Designing an antibody against the Solimonas nucleoside diphosphate kinase regulator

The surface this antibody Fv covers on the Solimonas nucleoside diphosphate kinase regulator consists mostly of strands and neighboring loops. It offers several arginines, a small hydrophobic patch and exposed backbone. Every structure and outcome here comes from a prediction model, and binding has not been measured.

Target: MSRALRPAPPLLIERGQYERLRAVALAALDALPELAGTLLDEIERATLVGADALPADVVALGRAVRYQDEASGAIRSVRVVLPHEADPATQRISVLTPVGAALIGLREAQRMPWTLNGETRVLSVLRVGELS

Starting antibody: VH: QVQLQQSGPGLVKPSQTLSLTCGISGDSISSSGAFWNWLRQSPSRGLEWLGRTRLDKSPTNDYAVSMKSRITINPDTSRNQFSLQLNSVTPEDTAVYYCARTPLAGVLPSRPLEVVWGRGTLVTVSS VL: QSVLTQPPSASGTPGQRVTISCSGSSSNIGANAVNWYQQVPGKPPKLLIYYDDERASGVSDRFSGSKSGTSASLAISGLQSEDEADYYCEAYDDSLKGFVFGGGTKLTVL

Predicted complex (target, then binder):
Amino acid sequence: MSRALRPAPPLLIERGQYERLRAVALAALDALPELAGTLLDEIERATLVGADALPADVVALGRAVRYQDEASGAIRSVRVVLPHEADPATQRISVLTPVGAALIGLREAQRMPWTLNGETRVLSVLRVGELS
Amino acid sequence: QVQLQQSGPGLVKPSQTLSLTCGISGDSISSSGAFWNWLRQSPSRGLEWLGRTRLDKSPTNDYAVSMKSRITINPDTSRNQFSLQLNSVTPEDTAVYYCARTPLAGVLPSRPLEVVWGRGTLVTVSS
Amino acid sequence: QSVLTQPPSASGTPGQRVTISCSGSSSNIGANAVNWYQQVPGKPPKLLIYYDDERASGVSDRFSGSKSGTSASLAISGLQSEDEADYYCEAYDDSLKGFVFGGGTKLTVL
């Protein structure tokens, strides 16, 4: 697990959500070129599936996810949403954030290495879906 | 079973260095699956997190802001242990000191989440 | 003073439900998971609740955790004499880049 330079984990994205993610990333390229470009690279490498084929344990727009930031050990619970739906008071984070972009399409037990502005993160998906 | 064995003197004079050691059995200090912590507890301040180490992390150590100027935590892979040094102690540093293992759930997701504590060492700072 | 605020004491009679509050800020409880520890005299703390509301292995379902905003709560239903202990909340603090604890609550079972 400590192997450097391993490829990013495989991603699963539902086709309708892929189209929405692509649209918001393209619209953000001028304002957030590094983040939007990285998000585009991630979703373009994803395996696209139909709505009834997306496993329940995959991070998708609107699903609750609990993750760990491995550098700090901090555990957080959020929903990844489109930028206009973001609301910190209800733990809704935009997919156009470093954490949101790193989480989308991951499955439970996957670890996501992510580098933005020279800063390296490893995020672990602990649980996807409603907590209660 | 992971177990932590604490050792070190229970009496330290003011202005001296407090030094404690935590031995590890059932796991390795080199494991990427855990943080290795020092904490303390006193009646006046309750539980305080002092710092931690993890060898595959950069920087290797994290220290509480309040302790940064006085604290050093040293992992020792050859003895499978980690130590605490706290410089320039005063009577306010009198406390029960604990070492603790806190797991990284994402690295070992199939294991139950367990936090393992040492038994604690009372350290009295007095002249 | 403790970064997280707990009442210093709480009490109840057997069979009652008791709650213990833990108040923090946007940099700790508001952003990060809350853990709860139980400590009986003479022993180290024992993990009771983690990730806001998950019970640790072997912990009775009489114990439950919840969080709203920057506050968390531990509830104990069906209070029993062996629940008499000190209880601490804990969370990572993004500003301090470390873990912070409440001052502890001494629960007395009458």

Numbering runs sequentially along each chain, without an antibody numbering scheme. Each round is built on and compared with the reference, the best design so far.

Problem 1. Light-chain Ala33 rests against target Ile75, and their backbones share a hydrogen bond. What does A33E do?

Solution. Computed binding goes down sharply, and the model cannot place the antibody reliably. A longer, charged side chain probably fits poorly where two backbones meet beside a hydrophobic residue. The reference stays.

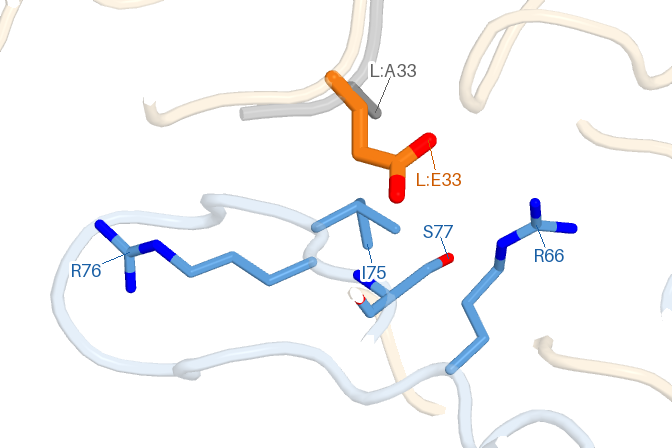
Light-chain A33E is laid onto the earlier pose, with the old side chain gray, the new one orange, and target Arg66, Ile75, Arg76 and Ser77 blue. Throughout, dashed lines are the polar contacts of just the one model drawn; the text follows the consensus of the predictions, so the two can differ.

Problem 2. Light-chain Asp94 forms a salt bridge with target Arg76. How does D94E fare?

Solution. It is strongly disfavored by the calculation and is dropped. No dependable pose emerges. Since the charge is unchanged, the salt bridge may depend on aspartate's shorter reach.

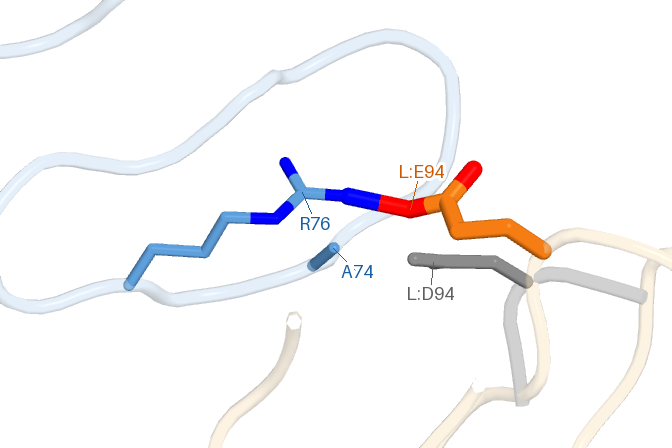
Light-chain D94E is shown with target Ala74 and Arg76.

Problem 3. Heavy-chain Lys57 only grazes target Ala71. What follows from K57M?

Solution. The variant is far less likely to bind, by the model, and is discarded. Its placement is uncertain, and such a faint original contact does not explain the loss.

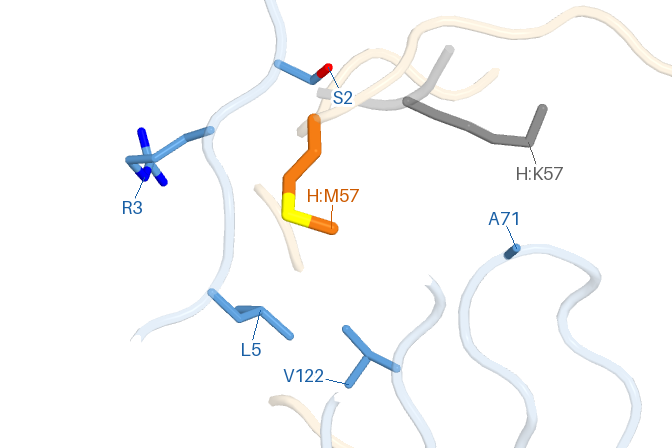
Heavy-chain K57M is shown with target residues including Arg3 and Ala71.

Problem 4. Heavy-chain Arg52 hydrogen-bonds to the backbone of target Ala71 and Ser72, and heavy-chain Val107 brushes target Glu70 and Arg111. Light-chain Ala31 skims target Arg76, while light-chain Tyr92 lies against target Ser72 and Ala74. What comes of heavy-chain R52K/V107S with light-chain A31Y/Y92V?

Solution. The set underperforms badly in silico, so the reference holds. No clear pose forms. Lysine and valine may fail to reproduce the contacts around target Ser72, but no single replacement can be blamed.

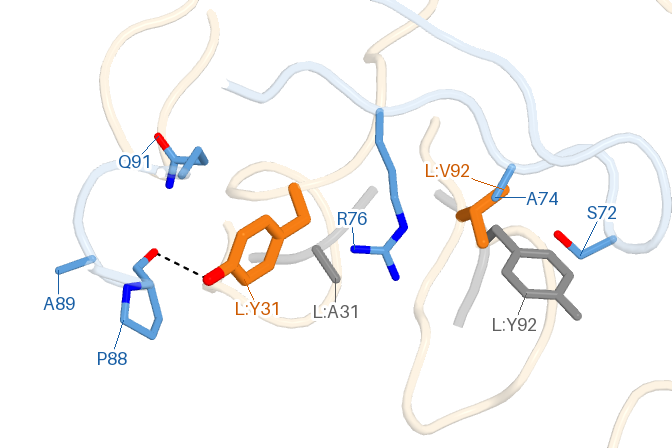
Light-chain A31Y/Y92V is shown with target residues including Ser72, Ala74 and Arg76.

Problem 5. Heavy-chain Phe35 sits against target Ser72, and heavy-chain Arg54 hydrogen-bonds to the backbone of target Glu70. What is the effect of F35S/R54Y?

Solution. The pair is predicted to be very harmful and is not kept. The complex becomes uncertain, perhaps through loss of the phenyl ring's packing, the arginine's hydrogen bond, or both.

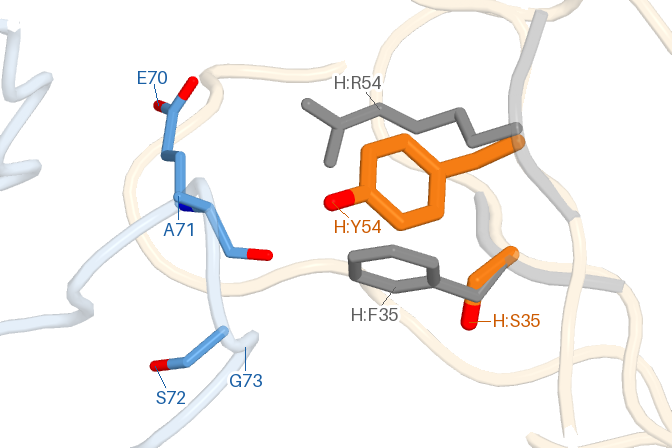
Heavy-chain F35S/R54Y is laid onto the earlier pose beside target Glu70 through Gly73.

Problem 6. Heavy-chain Pro59 has no lasting contact with the target. Does P59V matter?

Solution. Computed binding goes up, and this variant becomes the reference. Valine makes no steady contact either, so contacts do not explain the gain. Removing proline's backbone constraint might let CDR-H2 settle differently.

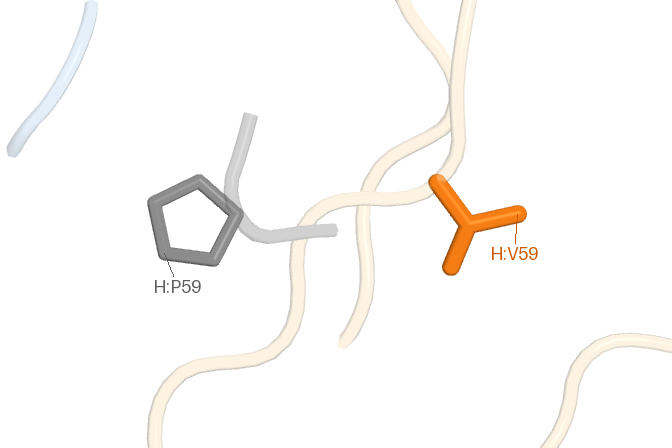
Heavy-chain P59V is shown with the old binder laid onto the new pose and no target residue close enough to draw.

Problem 7. In the heavy chain, Ser32 has no steady partner, Ala105 hydrogen-bonds through its backbone to target Gln68, and Val107 brushes target Glu70 and Arg111. Light-chain Tyr51 lies against target Arg66, Ile75 and Leu126, with a backbone hydrogen bond to that arginine. How does heavy-chain S32D/A105G/V107G with light-chain Y51A compare?

Solution. It is strongly favored by the calculation, and all four replacements enter the reference. Heavy-chain Asp32 gains a salt bridge and a backbone hydrogen bond to target Arg3. Heavy-chain Gly105 keeps its bond to target Gln68, and heavy-chain Gly107 pairs backbone to backbone with target Ala109. Light-chain Ala51 retains only the contacts with target Arg66.

Elsewhere, light-chain Asp53 meets target Leu131, while heavy-chain Arg54 comes near the like charges of target Arg3 and Arg111. The new charge pair may help, and the glycines may let CDR-H3 lie closer, but their shares cannot be separated.

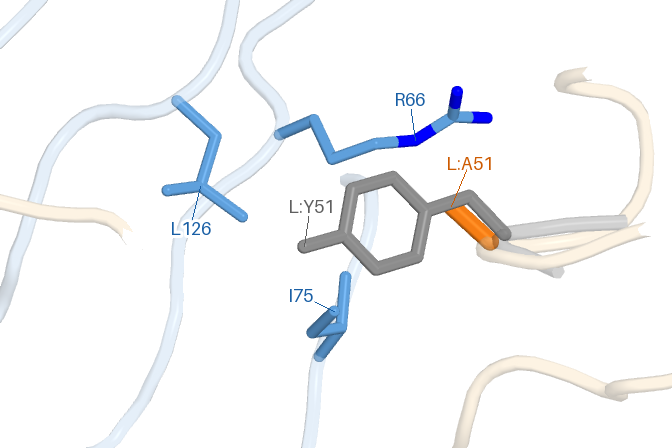
Light-chain Y51A is shown with target Arg66, Ile75 and Leu126.

Problem 8. Heavy-chain Phe35 and Arg52 hold the target loop from Ala71 to Gly73, while heavy-chain Arg111 lacks a steady contact. Light-chain Asp53 forms a salt bridge with target Arg66 and touches target Leu131. What happens with heavy-chain F35H/R52S/R111L and light-chain D53S?

Solution. Computed binding falls steeply, and the reference is unchanged. There is no trustworthy pose to inspect. A weakened hold on the target loop is plausible, though any of the four could contribute.

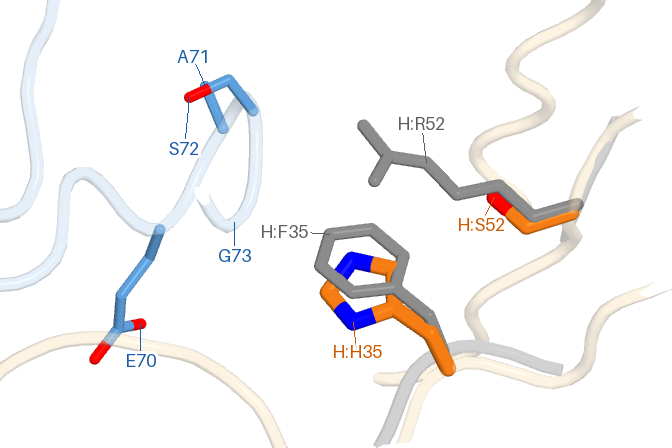
Heavy-chain F35H/R52S is laid onto the earlier pose beside target Glu70 through Gly73.

Problem 9. Heavy-chain Leu104 leans on target Glu70. Target Arg3 meets the backbone of heavy-chain Gly106 through a hydrogen bond and also touches heavy-chain Leu108. Heavy-chain Arg111 has no regular partner. What does L104G/G106A/L108T/R111K do?

Solution. This variant is much less likely to bind, by the model, and is set aside. Its position is unresolved. Losing two leucines and restricting a glycine could disturb both the packing and the shape of CDR-H3.

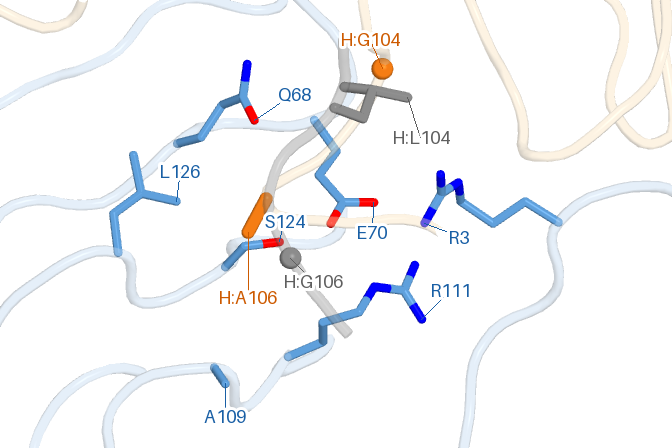
Heavy-chain L104G/G106A is shown with target residues including Arg3, Gln68 and Glu70.

Problem 10. Heavy-chain Asp32 engages target Arg3 through a salt bridge and a backbone hydrogen bond. How does D32R fare?

Solution. It is predicted to be harmful, so aspartate stays. Both links vanish, and the new arginine sits near target Arg6. Trading attraction for repulsion likely explains the decline, even though heavy-chain Arg54 is no longer close to target Arg3.

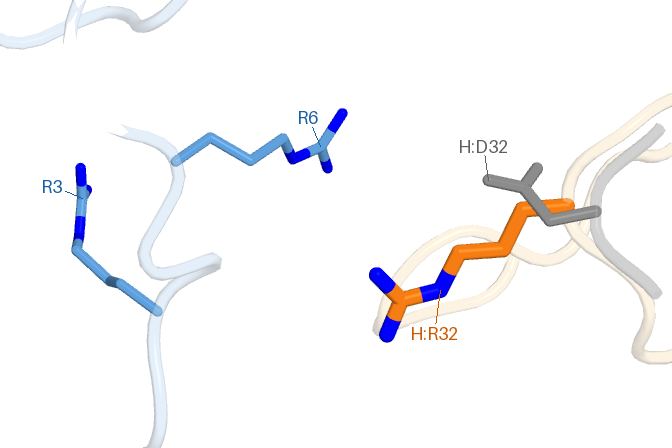
Heavy-chain D32R is shown with target Arg3 and Arg6.

Problem 11. Heavy-chain Arg52 bonds to the backbone of target Ala71 and Ser72, and light-chain Asp52 just reaches target Arg66. What follows from heavy-chain R52Q with light-chain D52Y?

Solution. The pair is predicted to be harmless but offers no clear gain, and is not carried forward. Glutamine keeps the bond to target Ser72, and tyrosine rests on target Ser77. The backbone of light-chain Gly30 bonds to target Gln91, while light-chain Asp53 leaves target Leu131. Gains and losses may cancel.

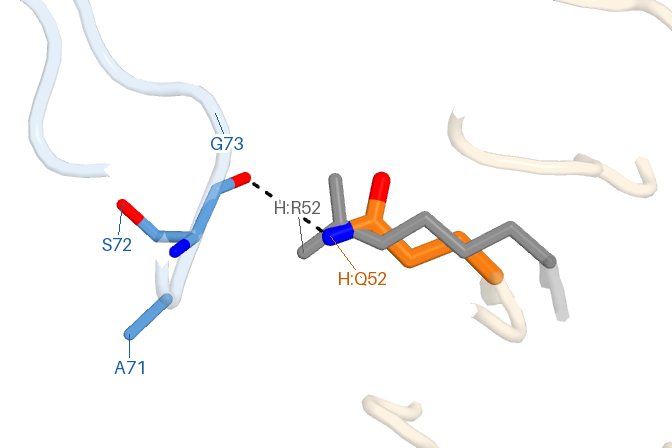
Heavy-chain R52Q is shown with target Ala71, Ser72 and Gly73.

Problem 12. Heavy-chain Asp32 pairs with target Arg3, and heavy-chain Leu104 contacts target Glu70. What is the effect of D32R/L104Y?

Solution. The variant underperforms in silico and is dropped. Tyrosine still touches target Glu70, but heavy-chain Arg54 loses its salt bridge there. The new arginine gives up target Arg3 and approaches the like charge of target Arg111. Because D32R alone is disfavored, it may account for the decline, leaving tyrosine's effect unclear.

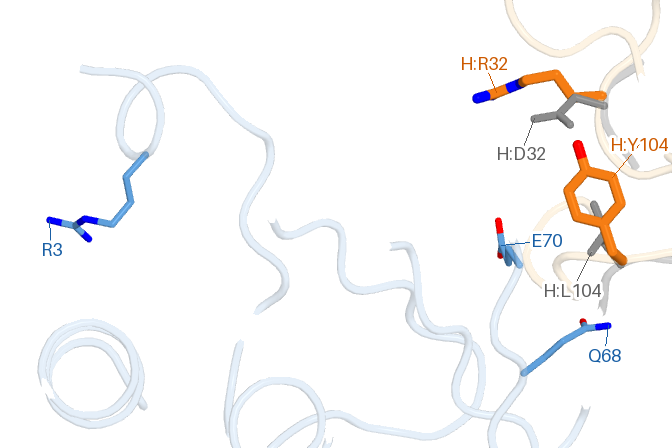
Heavy-chain D32R/L104Y is shown with target Arg3, Gln68 and Glu70.

Problem 13. Heavy-chain Pro103 lightly contacts target Gln68, and heavy-chain Leu108 rests on target Arg3. What comes of P103V/L108I?

Solution. It is heavily disfavored by the calculation, and the reference stands. The pose shifts, with isoleucine against target Ala109, Gln110 and Arg111 and valine lacking a steady partner. Heavy-chain Asp32, Phe35 and Arg54 each lose a contact, with target Arg3, Ser72 and Glu70 respectively. The two beta-branched residues may reshape CDR-H3 enough to displace neighboring loops.

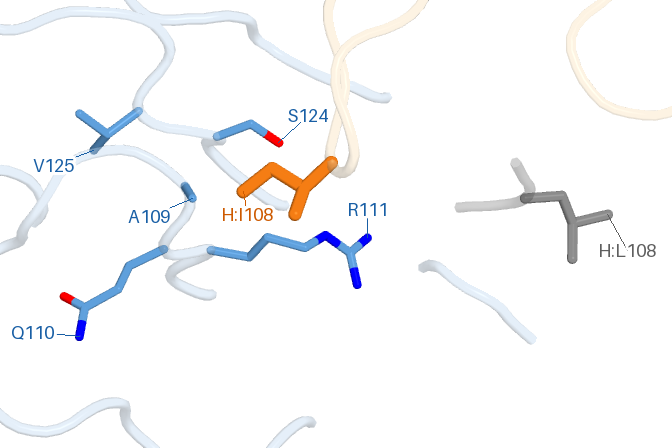
Heavy-chain L108I is shown near target Ala109, Gln110 and Arg111, with the old binder laid onto the new pose.

Problem 14. Heavy-chain Pro109 makes no persistent target contact. What does P109I do?

Solution. Computed binding is about level, so proline remains. Isoleucine reaches target Ala109, but light-chain Asp53 loses touch with target Leu131, possibly offsetting the added packing.

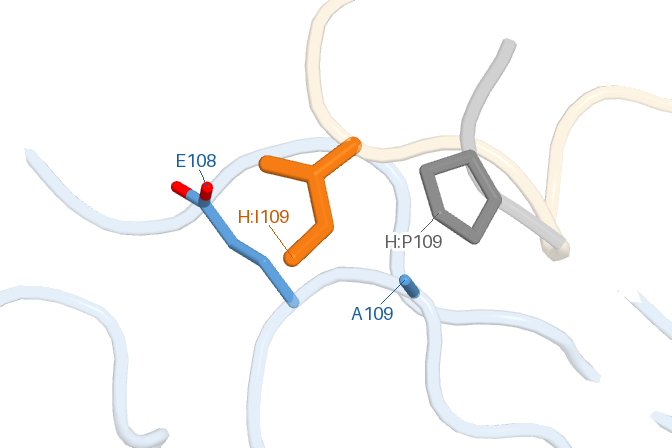
Heavy-chain P109I is shown near target Glu108 and Ala109, with the old binder laid onto the new pose.

Problem 15. Heavy-chain Leu113 has no steady contact, while light-chain Asp53 forms a salt bridge with target Arg66 and touches target Leu131. How does heavy-chain L113Y with light-chain D53Y compare?

Solution. The pair outperforms the reference in silico and is kept. Heavy-chain Tyr113 grazes target Ile75, and light-chain Tyr53 lies on target Ser132. Light-chain Glu54 now presses against target Arg66, and heavy-chain Arg111 against target Arg3 despite their like charges. Heavy-chain Phe35 leaves target Ser72, and light-chain Ala51 loses its hydrogen bond. The new packing may outweigh the lost contacts, though neither tyrosine is tested alone.

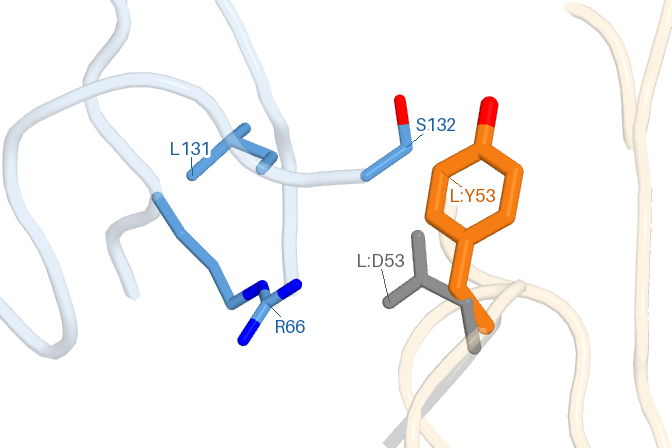
Light-chain D53Y is shown with target Arg66, Leu131 and Ser132.

The best design carries heavy-chain S32D/P59V/A105G/V107G/L113Y and light-chain Y51A/D53Y. By the model, it is far more likely to bind than the start, and its interface is confidently predicted.

Final antibody: VH: QVQLQQSGPGLVKPSQTLSLTCGISGDSISSDGAFWNWLRQSPSRGLEWLGRTRLDKSVTNDYAVSMKSRITINPDTSRNQFSLQLNSVTPEDTAVYYCARTPLGGGLPSRPYEVVWGRGTLVTVSS VL: QSVLTQPPSASGTPGQRVTISCSGSSSNIGANAVNWYQQVPGKPPKLLIYADYERASGVSDRFSGSKSGTSASLAISGLQSEDEADYYCEAYDDSLKGFVFGGGTKLTVL

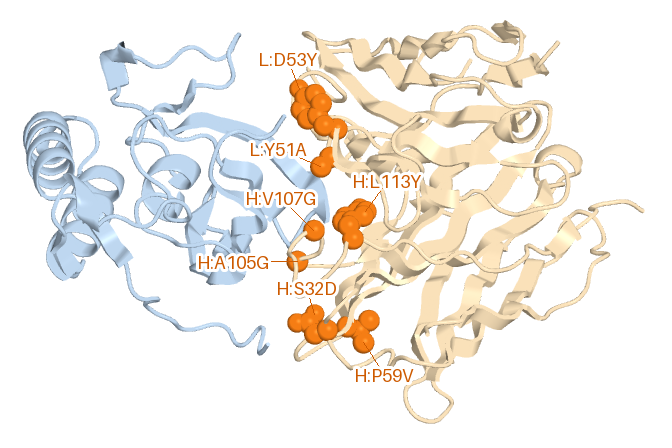
The final complex shows the target in pale blue and the binder in pale orange, with side chains that differ from the start as orange spheres.

The predictions favor meeting this target's arginines with acids: light-chain Asp94 for target Arg76, light-chain Glu54 for target Arg66 and Arg127, and heavy-chain Asp32 near target Arg3, although that pair ends with only its backbone hydrogen bond. They also favor small residues where the antibody backbone approaches the strands: light-chain Ala33 and, tested only as part of a group, light-chain Ala51 and heavy-chain Gly105 and Gly107.

Along target Glu70 to Ala74, the favored design keeps hydrogen-bond donors at heavy-chain 52 and 54, leucine at heavy-chain 104, and aromatic rings at heavy-chain 35 and light-chain 92. Heavy-chain Leu108 covers target Ala109 and Leu126. Heavy-chain Val59 is predicted to help, as are heavy-chain Tyr113 and light-chain Tyr53 together. The predictions argue against arginine at heavy-chain 32, methionine at heavy-chain 57, glutamate at light-chain 33 or 94, and the combined CDR-H3 replacements that remove heavy-chain Leu108.